How does a small protein hold on to a surface that is mostly greasy but studded with charge? The site considered here offers a phenylalanine, several prolines, an isoleucine and valines, which call for snug nonpolar contact. Arginines, a lysine and a glutamate sit among them, and these punish a misplaced charge and reward a well-placed one. The target is an HTH hxlR-type domain-containing protein from Actinomycetes, a family of winged-helix proteins that typically regulate transcription. Every structure and every binding outcome described here comes from a structure prediction model, not from an experiment.

Target sequence: MALTRQDAAAASCEDETCPIARAVRVLDGKWTMLIIRDLLGGVRRFSELRASLVGISPKTLTDRLRELEGGGLVTRTVYAEIPPRVEYRLTETGRRLGPVVDALAVWGAGLADGPREAAGTVGTRTSAHTSAAGPQV

The binder is a 64-residue minibinder built from two helices, with most of its contacts on the first. Each step makes one or more mutations in the incumbent, the best design so far.

Starting binder sequence: MSKFEKIEKYTDEIQMILFEIEQFLEYIRLFKPDEEGLSEKEEKYLQRKLEELQEAIEKLKEVQ

Structure prediction before any mutation:
Amino acid sequence: MALTRQDAAAASCEDETCPIARAVRVLDGKWTMLIIRDLLGGVRRFSELRASLVGISPKTLTDRLRELEGGGLVTRTVYAEIPPRVEYRLTETGRRLGPVVDALAVWGAGLADGPREAAGTVGTRTSAHTSAAGPQV
Amino acid sequence: MSKFEKIEKYTDEIQMILFEIEQFLEYIRLFKPDEEGLSEKEEKYLQRKLEELQEAIEKLKEVQ
Repeated sequence: MALTRQDAAAASCEDETCPIARAVRVLDGKWTMLIIRDLLGGVRRFSELRASLVGISPKTLTDRLRELEGGGLVTRTVYAEIPPRVEYRLTETGRRLGPVVDALAVWGAGLADGPREAAGTVGTRTSAHTSAAGPQV
Repeated sequence: MSKFEKIEKYTDEIQMILFEIEQFLEYIRLFKPDEEGLSEKEEKYLQRKLEELQEAIEKLKEVQ
């Protein structure tokens, strides 16, 4: 554990050109990666994103979408309709996060298999050690 | 539902109505750049949203 973190830290991410630090600044926040995941699945309306991201307030979603748009990862299209139809989609730069989301999902699926039973005290943490629990998207 | 959960619920409702009004204003800015009046459909939509906002505010004021 410490050796693995030591190896990751050996590159020193104190410089503003550090790729990891730059990525973290863009992807910071509870909801950012989940919004990107939803948009990798296609164009979404605000209400669809809010319904998928259970518990997010309208203000938080609005703020995150503005940040993603300002960062060049998301674009917004407004149609001439009443009620207004507004759609969100990933830019080309935003779509490049697909492999990152996939890797995160694979790693996260391992956590669900392993630590899932900790609250229940039942030893059913089982088979996933050989499973290719790859991206479900 | 607890008092605080009701406050949170109606606050979220107000936020959603305000977001919808902001989207309507952006629609106006993009598609009606001249200061022509709103169409009947547009006026009805805005009026409906304002009525929803007033009702949500009253619900929030009445939380027990």

Rank Gln15Glu + Phe24Leu + Glu36Gly against the starting design: which binds the target more strongly? On helix 1, Gln15 packs on the target's Pro58 and Phe24 on its Ile82 and Pro84. Glu36, in the loop, has no steady target contact.

The variant is predicted to bind more strongly, and it becomes the incumbent. Glu15 now touches Pro58 and Lys59 and hydrogen-bonds to the backbone of Lys59, while Leu24 keeps only Pro84. An acid beside a lysine is a plausible source of the gain, but the three mutations arrive together and none can be credited alone.

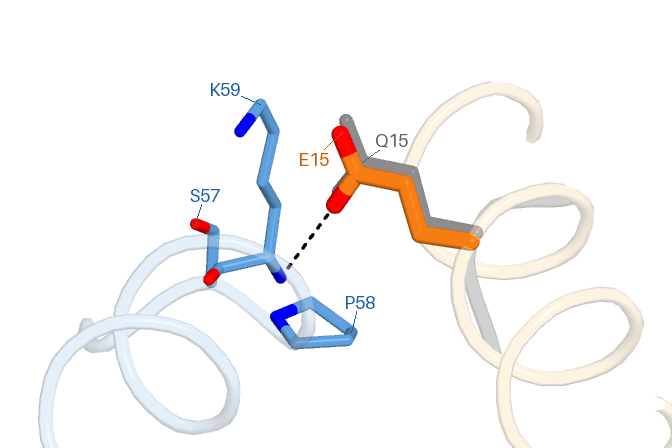
Close-up of Gln15Glu, with the old side chain in gray, the new one in orange and the target's Ser57, Pro58 and Lys59 in blue. In every panel, a dashed line is a polar contact in that particular model; the description keeps to bonds found in a majority of the models.

How does Tyr27Phe look for binding? Tyr27, on helix 1, lies against the target's Ala80, Glu81, Ile82 and Pro84.

Poor: predicted binding deteriorates, so the incumbent stays. Phe27 still meets Ala80 and Pro84 but no longer Glu81 or Ile82. This is a single mutation, so the loss belongs to it. The ring remains and only the hydroxyl has gone, which suggests that this polar group helps the side chain suit its mixed surroundings.

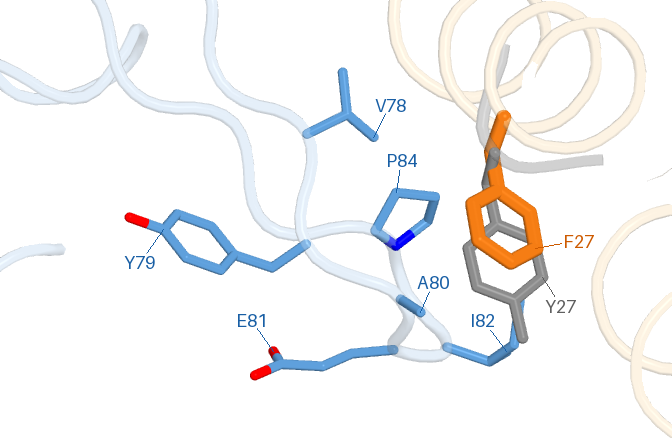
Close-up of Tyr27Phe with the target's Val78, Tyr79, Ala80, Glu81, Ile82 and Pro84.

Is the Phe19Tyr variant predicted to be the better binder here? Phe19, on helix 1, packs on the target's Phe46.

Yes, it is predicted better, and it replaces the incumbent. Tyr19 keeps the contact with Phe46 and adds a hydrogen bond to the target's Tyr88. Elsewhere, the binder's Gln23 gains a hydrogen bond to Arg76. The likely reason is that tyrosine keeps the aromatic ring and brings a hydroxyl that finds a polar partner.

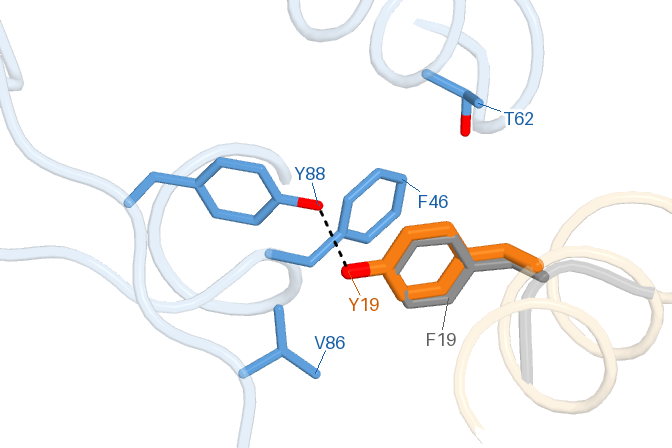
Close-up of Phe19Tyr with the target's Phe46, Thr62, Val86 and Tyr88.

Rank Asp12Glu + Met16Phe + Leu24Tyr against the incumbent: which comes out ahead? All three sit on helix 1. Asp12 forms a salt bridge with the target's Arg50 and packs on Pro58, Met16 touches Phe46 and Pro58, and Leu24 touches Pro84.

Neither; the two are predicted to be about equivalent, and the incumbent stays. Glu12 keeps the salt bridge and touches Ser57 as well as Pro58, and Phe16 keeps both of its neighbors. Tyr24 moves from Pro84 to Ile82, and the binder's Lys41 gains a hydrogen bond to the backbone of Ile82. Each replacement broadly preserves the character of the original, which may be why little changes overall.

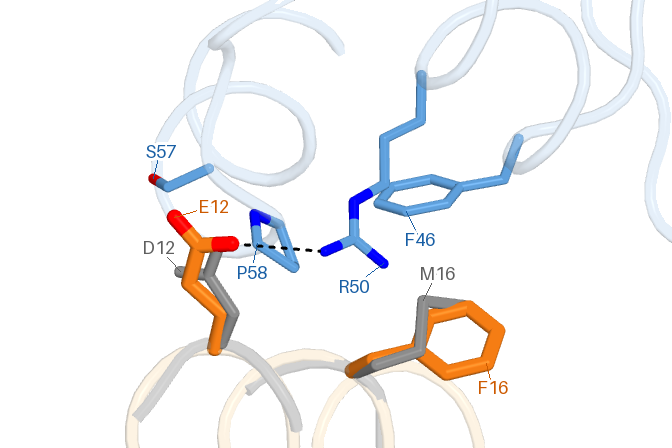
Close-up of Asp12Glu and Met16Phe with the target's Phe46, Arg50, Ser57 and Pro58.

How does Asp12Glu + Glu15Phe + Tyr45Arg look for binding? Asp12 pairs with the target's Arg50 and packs on Pro58. Glu15 packs on Pro58 and Lys59 and hydrogen-bonds to the backbone of Lys59. Tyr45, on helix 2, packs on Ile82, Pro83 and Pro84.

Very poor: predicted binding falls sharply, and the incumbent stays. The model gives no trustworthy placement of this variant on the target, so there are no new contacts to read. Asp12Glu was tolerated in the previous step, which turns suspicion toward the other two. Glu15Phe removes an acid beside a lysine, and Tyr45Arg sets a charge against a nonpolar patch.

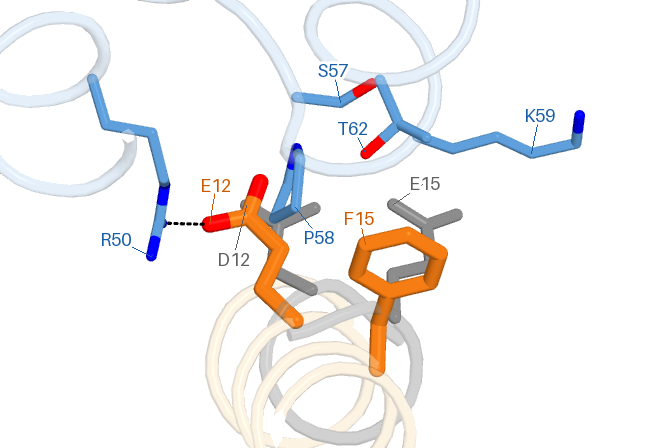
Close-up of Asp12Glu and Glu15Phe with the target's Arg50, Ser57, Pro58, Lys59 and Thr62.

Is the Glu15Tyr + Tyr19Leu + Leu30Glu variant predicted to be the better binder? Glu15 holds Pro58 and Lys59, Tyr19 packs on Phe46 and hydrogen-bonds to Tyr88, and Leu30 packs on the target's Val78.

No, it is predicted worse, and the incumbent stays. Tyr15 packs on Pro58, Lys59 and Thr62 but lacks the backbone hydrogen bond. Leu19 keeps Phe46 and loses Tyr88, and Glu30 has no steady contact. Gln23 also loses its hydrogen bond to Arg76, and Tyr27 its contact with Glu81. The shared theme is probably lost polar partners, plus a charge placed where a greasy side chain had met a valine, though the shares cannot be separated.

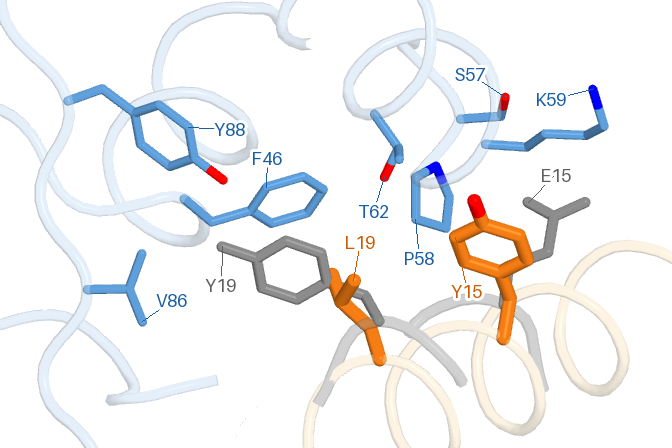
Close-up of Glu15Tyr and Tyr19Leu with the target's Phe46, Ser57, Pro58, Lys59, Thr62, Val86 and Tyr88.

Rank Glu22Arg + Leu24Met + Glu42Tyr against the incumbent: which binds more strongly? Glu22, on helix 1, forms a salt bridge with the target's Arg66. Leu24 packs on Pro84, and Glu42, on helix 2, packs on Ile82.

The incumbent, by a wide predicted margin, so it stays. Met24 and Tyr42 hold the same neighbors as before, but Arg22 now lies close to Arg66, like charge near like. Tyr27 gains Val78 while losing Glu81 and Ile82, and Leu30 loses Val78. Charge repulsion may contribute, but the combination does not prove it.

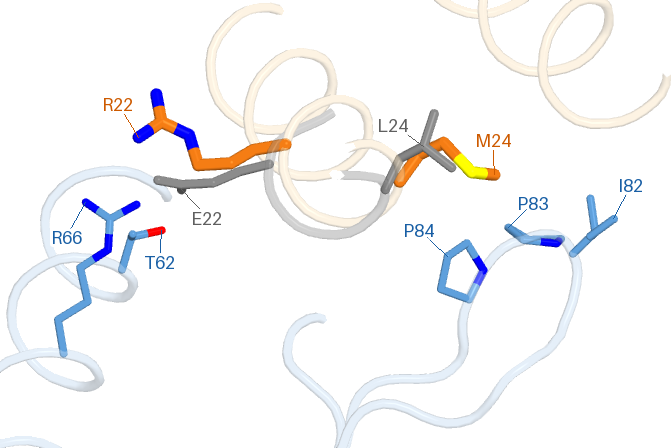
Close-up of Glu22Arg and Leu24Met with the target's Thr62, Arg66, Ile82, Pro83 and Pro84.

How does Phe31Trp look for binding? Phe31, near the end of helix 1, packs on the target's Val78, Tyr79 and Ala80.

Unremarkable, with predicted binding about unchanged, so the incumbent stays. Trp31 still packs on Tyr79 and Ala80, and it meets Val78 through a hydrogen bond to its backbone instead of by packing. One large aromatic side chain seems to stand in for another here.

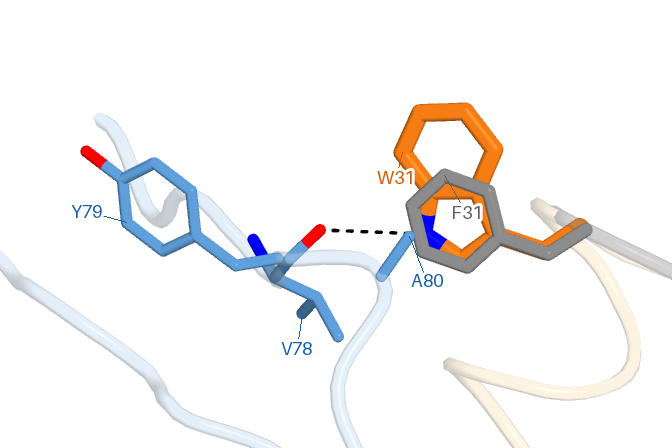
Close-up of Phe31Trp with the target's Val78, Tyr79 and Ala80.

Is the Tyr19Val + Tyr27Lys + Phe31Ile variant predicted to be the better binder here? Tyr19 serves Phe46 and Tyr88, Tyr27 covers Ala80, Glu81, Ile82 and Pro84, and Phe31 covers Val78, Tyr79 and Ala80.

No, it is predicted far worse, and the incumbent stays. No dependable pose emerges, so no contacts can be described. Three aromatic rings leave helix 1 at once, and the lost contact area is a reasonable explanation, though not one that can be divided among the mutations.

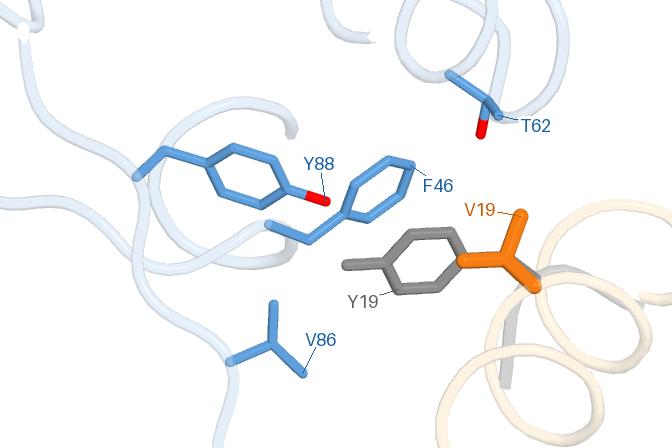
Close-up of Tyr19Val, laid onto the earlier design's pose, with the target's Phe46, Thr62, Val86 and Tyr88.

Rank Gln23Asp + Phe31Tyr + Gln54Arg against the incumbent: which is the stronger binder? Gln23 hydrogen-bonds to the target's Arg76 and packs on Val86, and Phe31 packs on Val78, Tyr79 and Ala80. Gln54, on helix 2, has no steady target contact.

The incumbent is predicted to be much stronger, and it stays. The variant's position on the target is too uncertain to interpret. An acid near Arg76 might even have been expected to help, so the known contacts do not explain the size of this drop.

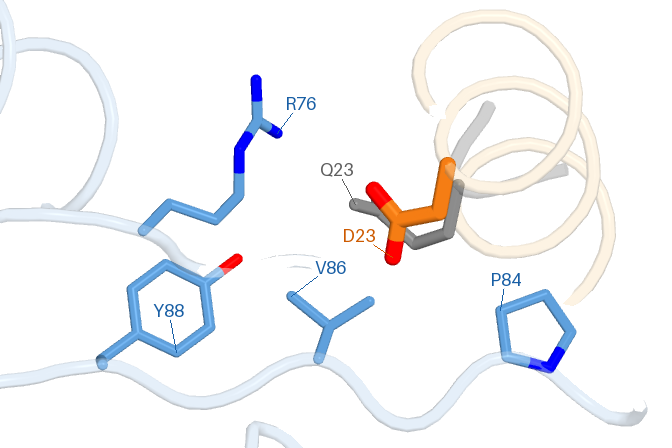
Close-up of Gln23Asp with the target's Arg76, Pro84, Val86 and Tyr88.

How does Gln23Val + Glu26Gln + Tyr27Asn look for binding? Gln23 holds Arg76 and Val86, Glu26 forms a salt bridge with Arg76 and packs on it, and Tyr27 spans Ala80, Glu81, Ile82 and Pro84.

Poor: binding is predicted to weaken, and the incumbent stays. Val23 packs on Pro84 and Val86 without the hydrogen bond. Gln26 hydrogen-bonds to Arg76 and packs on Val78. Asn27 hydrogen-bonds to the backbone of Tyr79 and Glu81 but no longer packs. New hydrogen bonds may not repay the lost aromatic surface and salt bridge, though the mutations cannot be told apart.

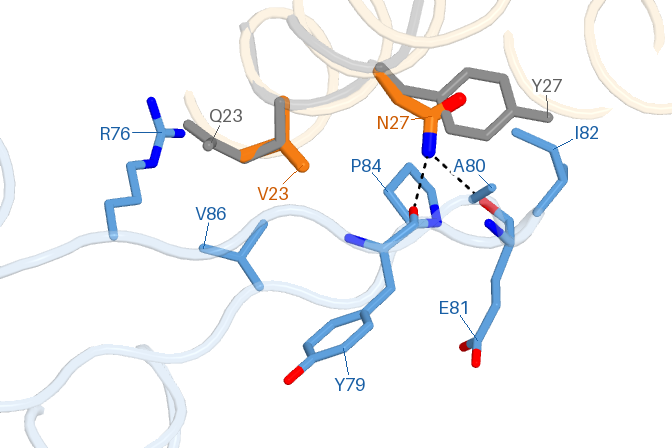
Close-up of Gln23Val and Tyr27Asn with the target's Arg76, Tyr79, Ala80, Glu81, Ile82, Pro84 and Val86.

Is the Glu22Lys + Gln23Asn + Leu24Met variant predicted to be the better binder? Glu22 pairs with Arg66, Gln23 contacts Arg76 and Val86, and Leu24 packs on Pro84.

No, it is predicted comparable, and the incumbent stays. Lys22 makes no steady contact, Asn23 keeps both of its partners, and Met24 touches Ile82 as well as Pro84. Asparagine carries the same amide group as glutamine, which fits the kept hydrogen bond. The salt bridge to Arg66 is gone without a net predicted cost in this combination.

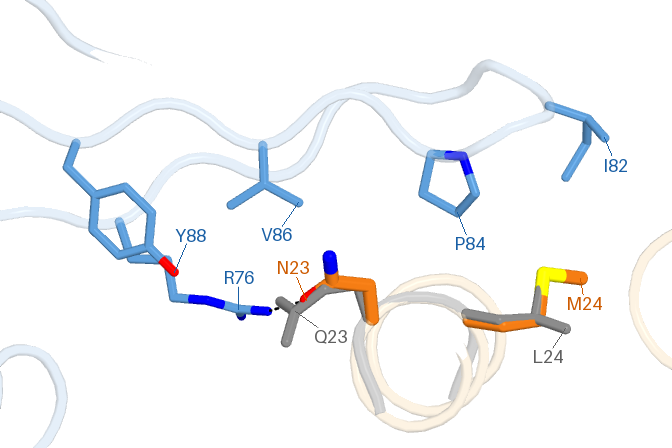
Close-up of Gln23Asn and Leu24Met with the target's Arg76, Ile82, Pro84, Val86 and Tyr88.

Rank Leu24Ala + Phe31His + Tyr45Phe against the incumbent: which binds more strongly? Leu24 packs on Pro84, Phe31 on Val78, Tyr79 and Ala80, and Tyr45 on Ile82, Pro83 and Pro84.

The incumbent, by a large predicted margin, so it stays. Ala24 still reaches Pro84, but His31 has no steady contact and Phe45 loses Pro84. Tyr27 picks up Val78 while giving up Glu81, Ile82 and Pro84. Smaller or more polar side chains probably cover this nonpolar surface less well, but no single mutation can be blamed.

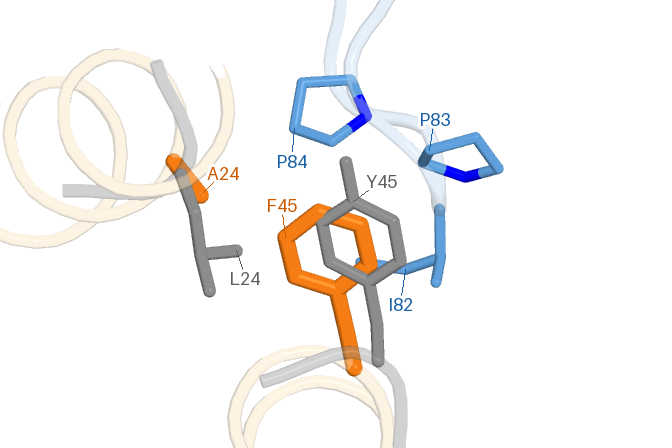
Close-up of Leu24Ala and Tyr45Phe with the target's Ile82, Pro83 and Pro84.

How does Glu13Gln + Leu46Phe + Val63Ala look for binding? Glu13 is on helix 1, Leu46 and Val63 on helix 2, and none of them has a steady contact with the target.

Promising: predicted binding improves, and this variant becomes the incumbent. The new residues do not touch the target steadily either, so the contacts do not explain the gain. An effect on the binder's own fold is possible, but nothing here shows it.

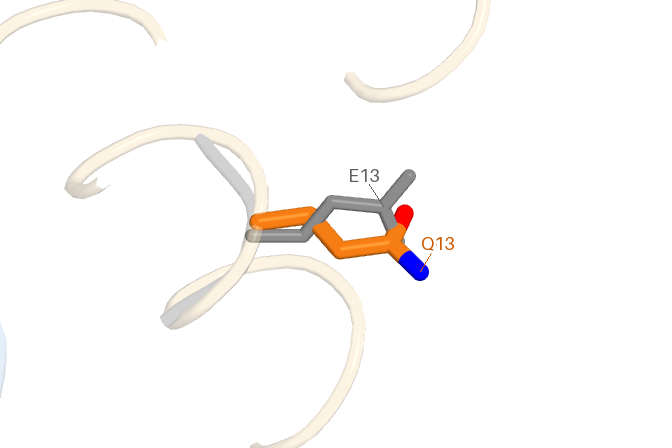
Close-up of Glu13Gln, with no target residue close enough to be drawn.

Is the Leu24Asn + Phe31Tyr + Glu42Asp variant predicted to be the better binder here? Leu24 packs on Pro84, Phe31 on Val78, Tyr79 and Ala80, and Glu42 on Ile82.

No, it is predicted much worse, and the incumbent stays. The model cannot settle on a reliable complex. Asparagine is a polar replacement for a side chain that packs on proline, which may hurt, but the three mutations are not separated.

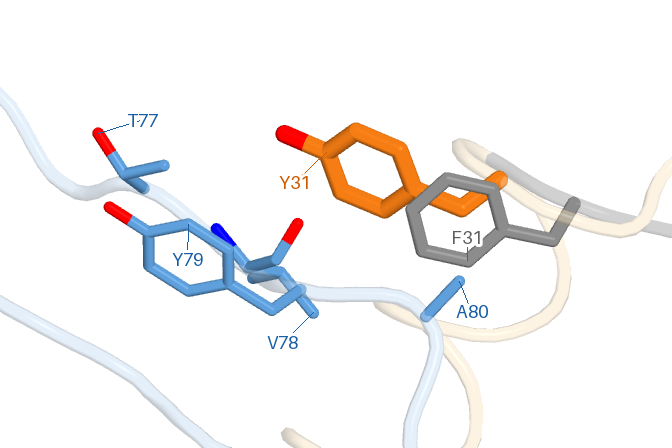
Close-up of Phe31Tyr, laid onto the earlier design's pose, with the target's Thr77, Val78, Tyr79 and Ala80.

Rank Lys3Arg + Leu18Asp + Leu30Ile against the incumbent: which is stronger? All three are on helix 1. Lys3 and Leu18 have no steady target contact, and Leu30 packs on Val78.

The variant is predicted to be stronger, and it takes over as the incumbent. Ile30 keeps the packing on Val78, and Tyr27 now reaches Val78 too, while Arg3 and Asp18 remain without steady contacts. Isoleucine is as greasy as leucine, which fits the preserved packing, but the source of the gain is not isolated.

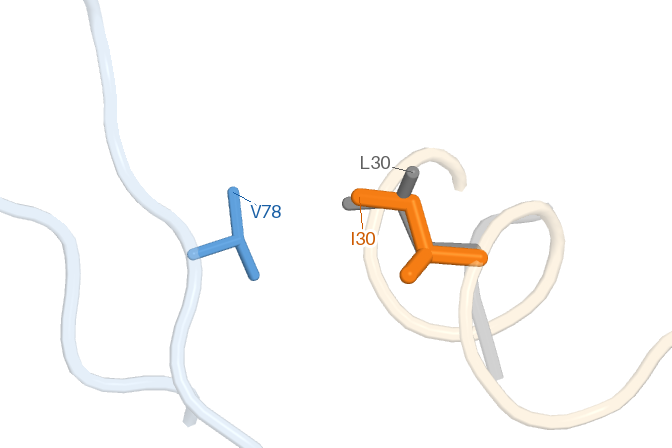
Close-up of Leu30Ile with the target's Val78.

How does Tyr27Glu look for binding? Tyr27 now packs on Val78, Ala80, Glu81, Ile82 and Pro84.

Very poor: predicted binding collapses, and the incumbent stays. There is no pose firm enough to yield contacts. As the only mutation, it carries the whole effect. Glutamate lacks the aromatic ring and brings a negative charge to a spot that includes the target's own Glu81, a likely double penalty.

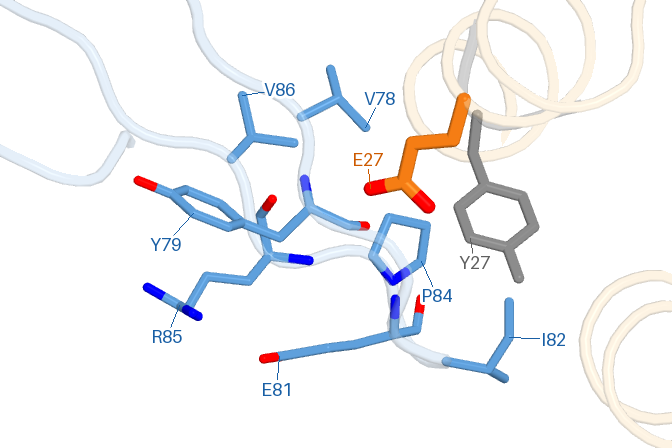
Close-up of Tyr27Glu, laid onto the earlier design's pose, with the target's Val78, Tyr79, Glu81, Ile82, Pro84, Arg85 and Val86.

Is the Tyr19Glu + Glu42Asn + Tyr45Arg variant predicted to be the better binder? Tyr19 packs on Phe46 and hydrogen-bonds to Tyr88, Glu42 packs on Ile82, and Tyr45 packs on Ile82, Pro83 and Pro84.

No, it is predicted far worse, and the incumbent stays. Again the model offers no credible arrangement to examine. Two tyrosines that pack on nonpolar residues give way to charged side chains, which probably suit those neighbors badly, though their shares are unknown.

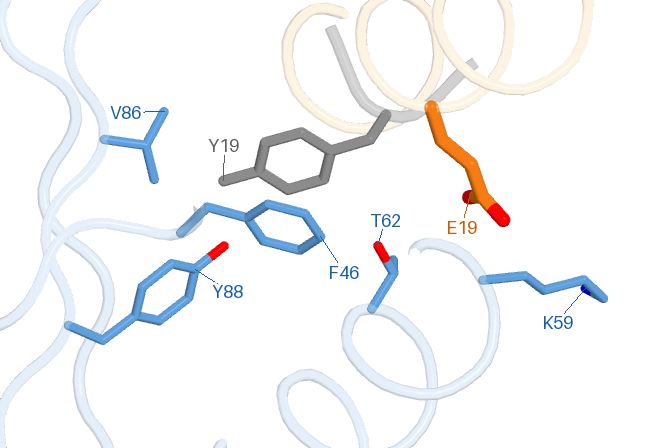
Close-up of Tyr19Glu with the target's Phe46, Lys59, Thr62, Val86 and Tyr88.

The overall best is therefore the variant that introduced Lys3Arg + Leu18Asp + Leu30Ile, together with everything carried forward before it. It is predicted to bind far better than the starting design.

Final binder sequence: MSRFEKIEKYTDQIEMIDYEIEQLLEYIRIFKPDEGGLSEKEEKYFQRKLEELQEAIEKLKEAQ

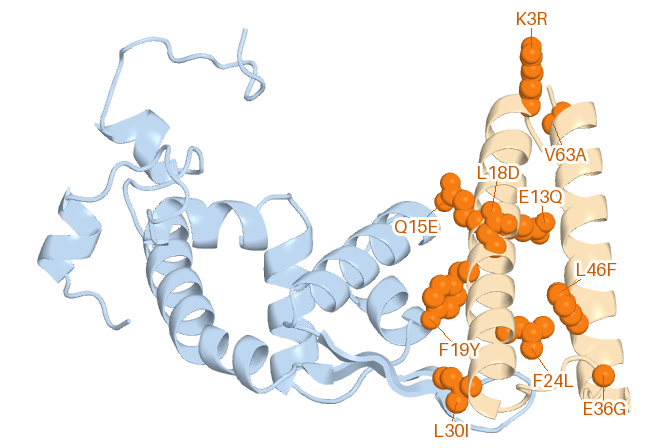
The whole final complex, with the target in pale blue, the binder in pale orange and the side chains that differ from the start as orange spheres.

What does this target want from a binder? The predictions favor an aromatic face on helix 1. Position 27 is the clearest case: tyrosine beats both phenylalanine and glutamate in single mutations, so it wants a ring with a hydroxyl. Position 19 also favors tyrosine, which packs on Phe46 and reaches Tyr88. Position 31 accepts phenylalanine or tryptophan about equally, while tyrosine, histidine and isoleucine appear only in losing combinations.

Around that face, charge needs matching. An acid at position 12 pairs with Arg50, and aspartate and glutamate both seem acceptable. Glutamate at 15 suits Lys59, and its aromatic replacements appear only in weaker combinations. Glutamate at 26 pairs with Arg76, with glutamine or asparagine at 23 as a polar neighbor.

Nonpolar side chains fit at position 30, against Val78, and at 24, near Pro84, where leucine serves well and methionine or tyrosine can be tolerated. On helix 2, tyrosine at 45 covers Ile82 and the prolines, and arginine there appears only in variants predicted to fail badly. The thing to avoid, then, is charge or lost bulk where the target is greasy. Some predicted gains also come with mutations that never touch the target, so contacts alone do not tell the whole story.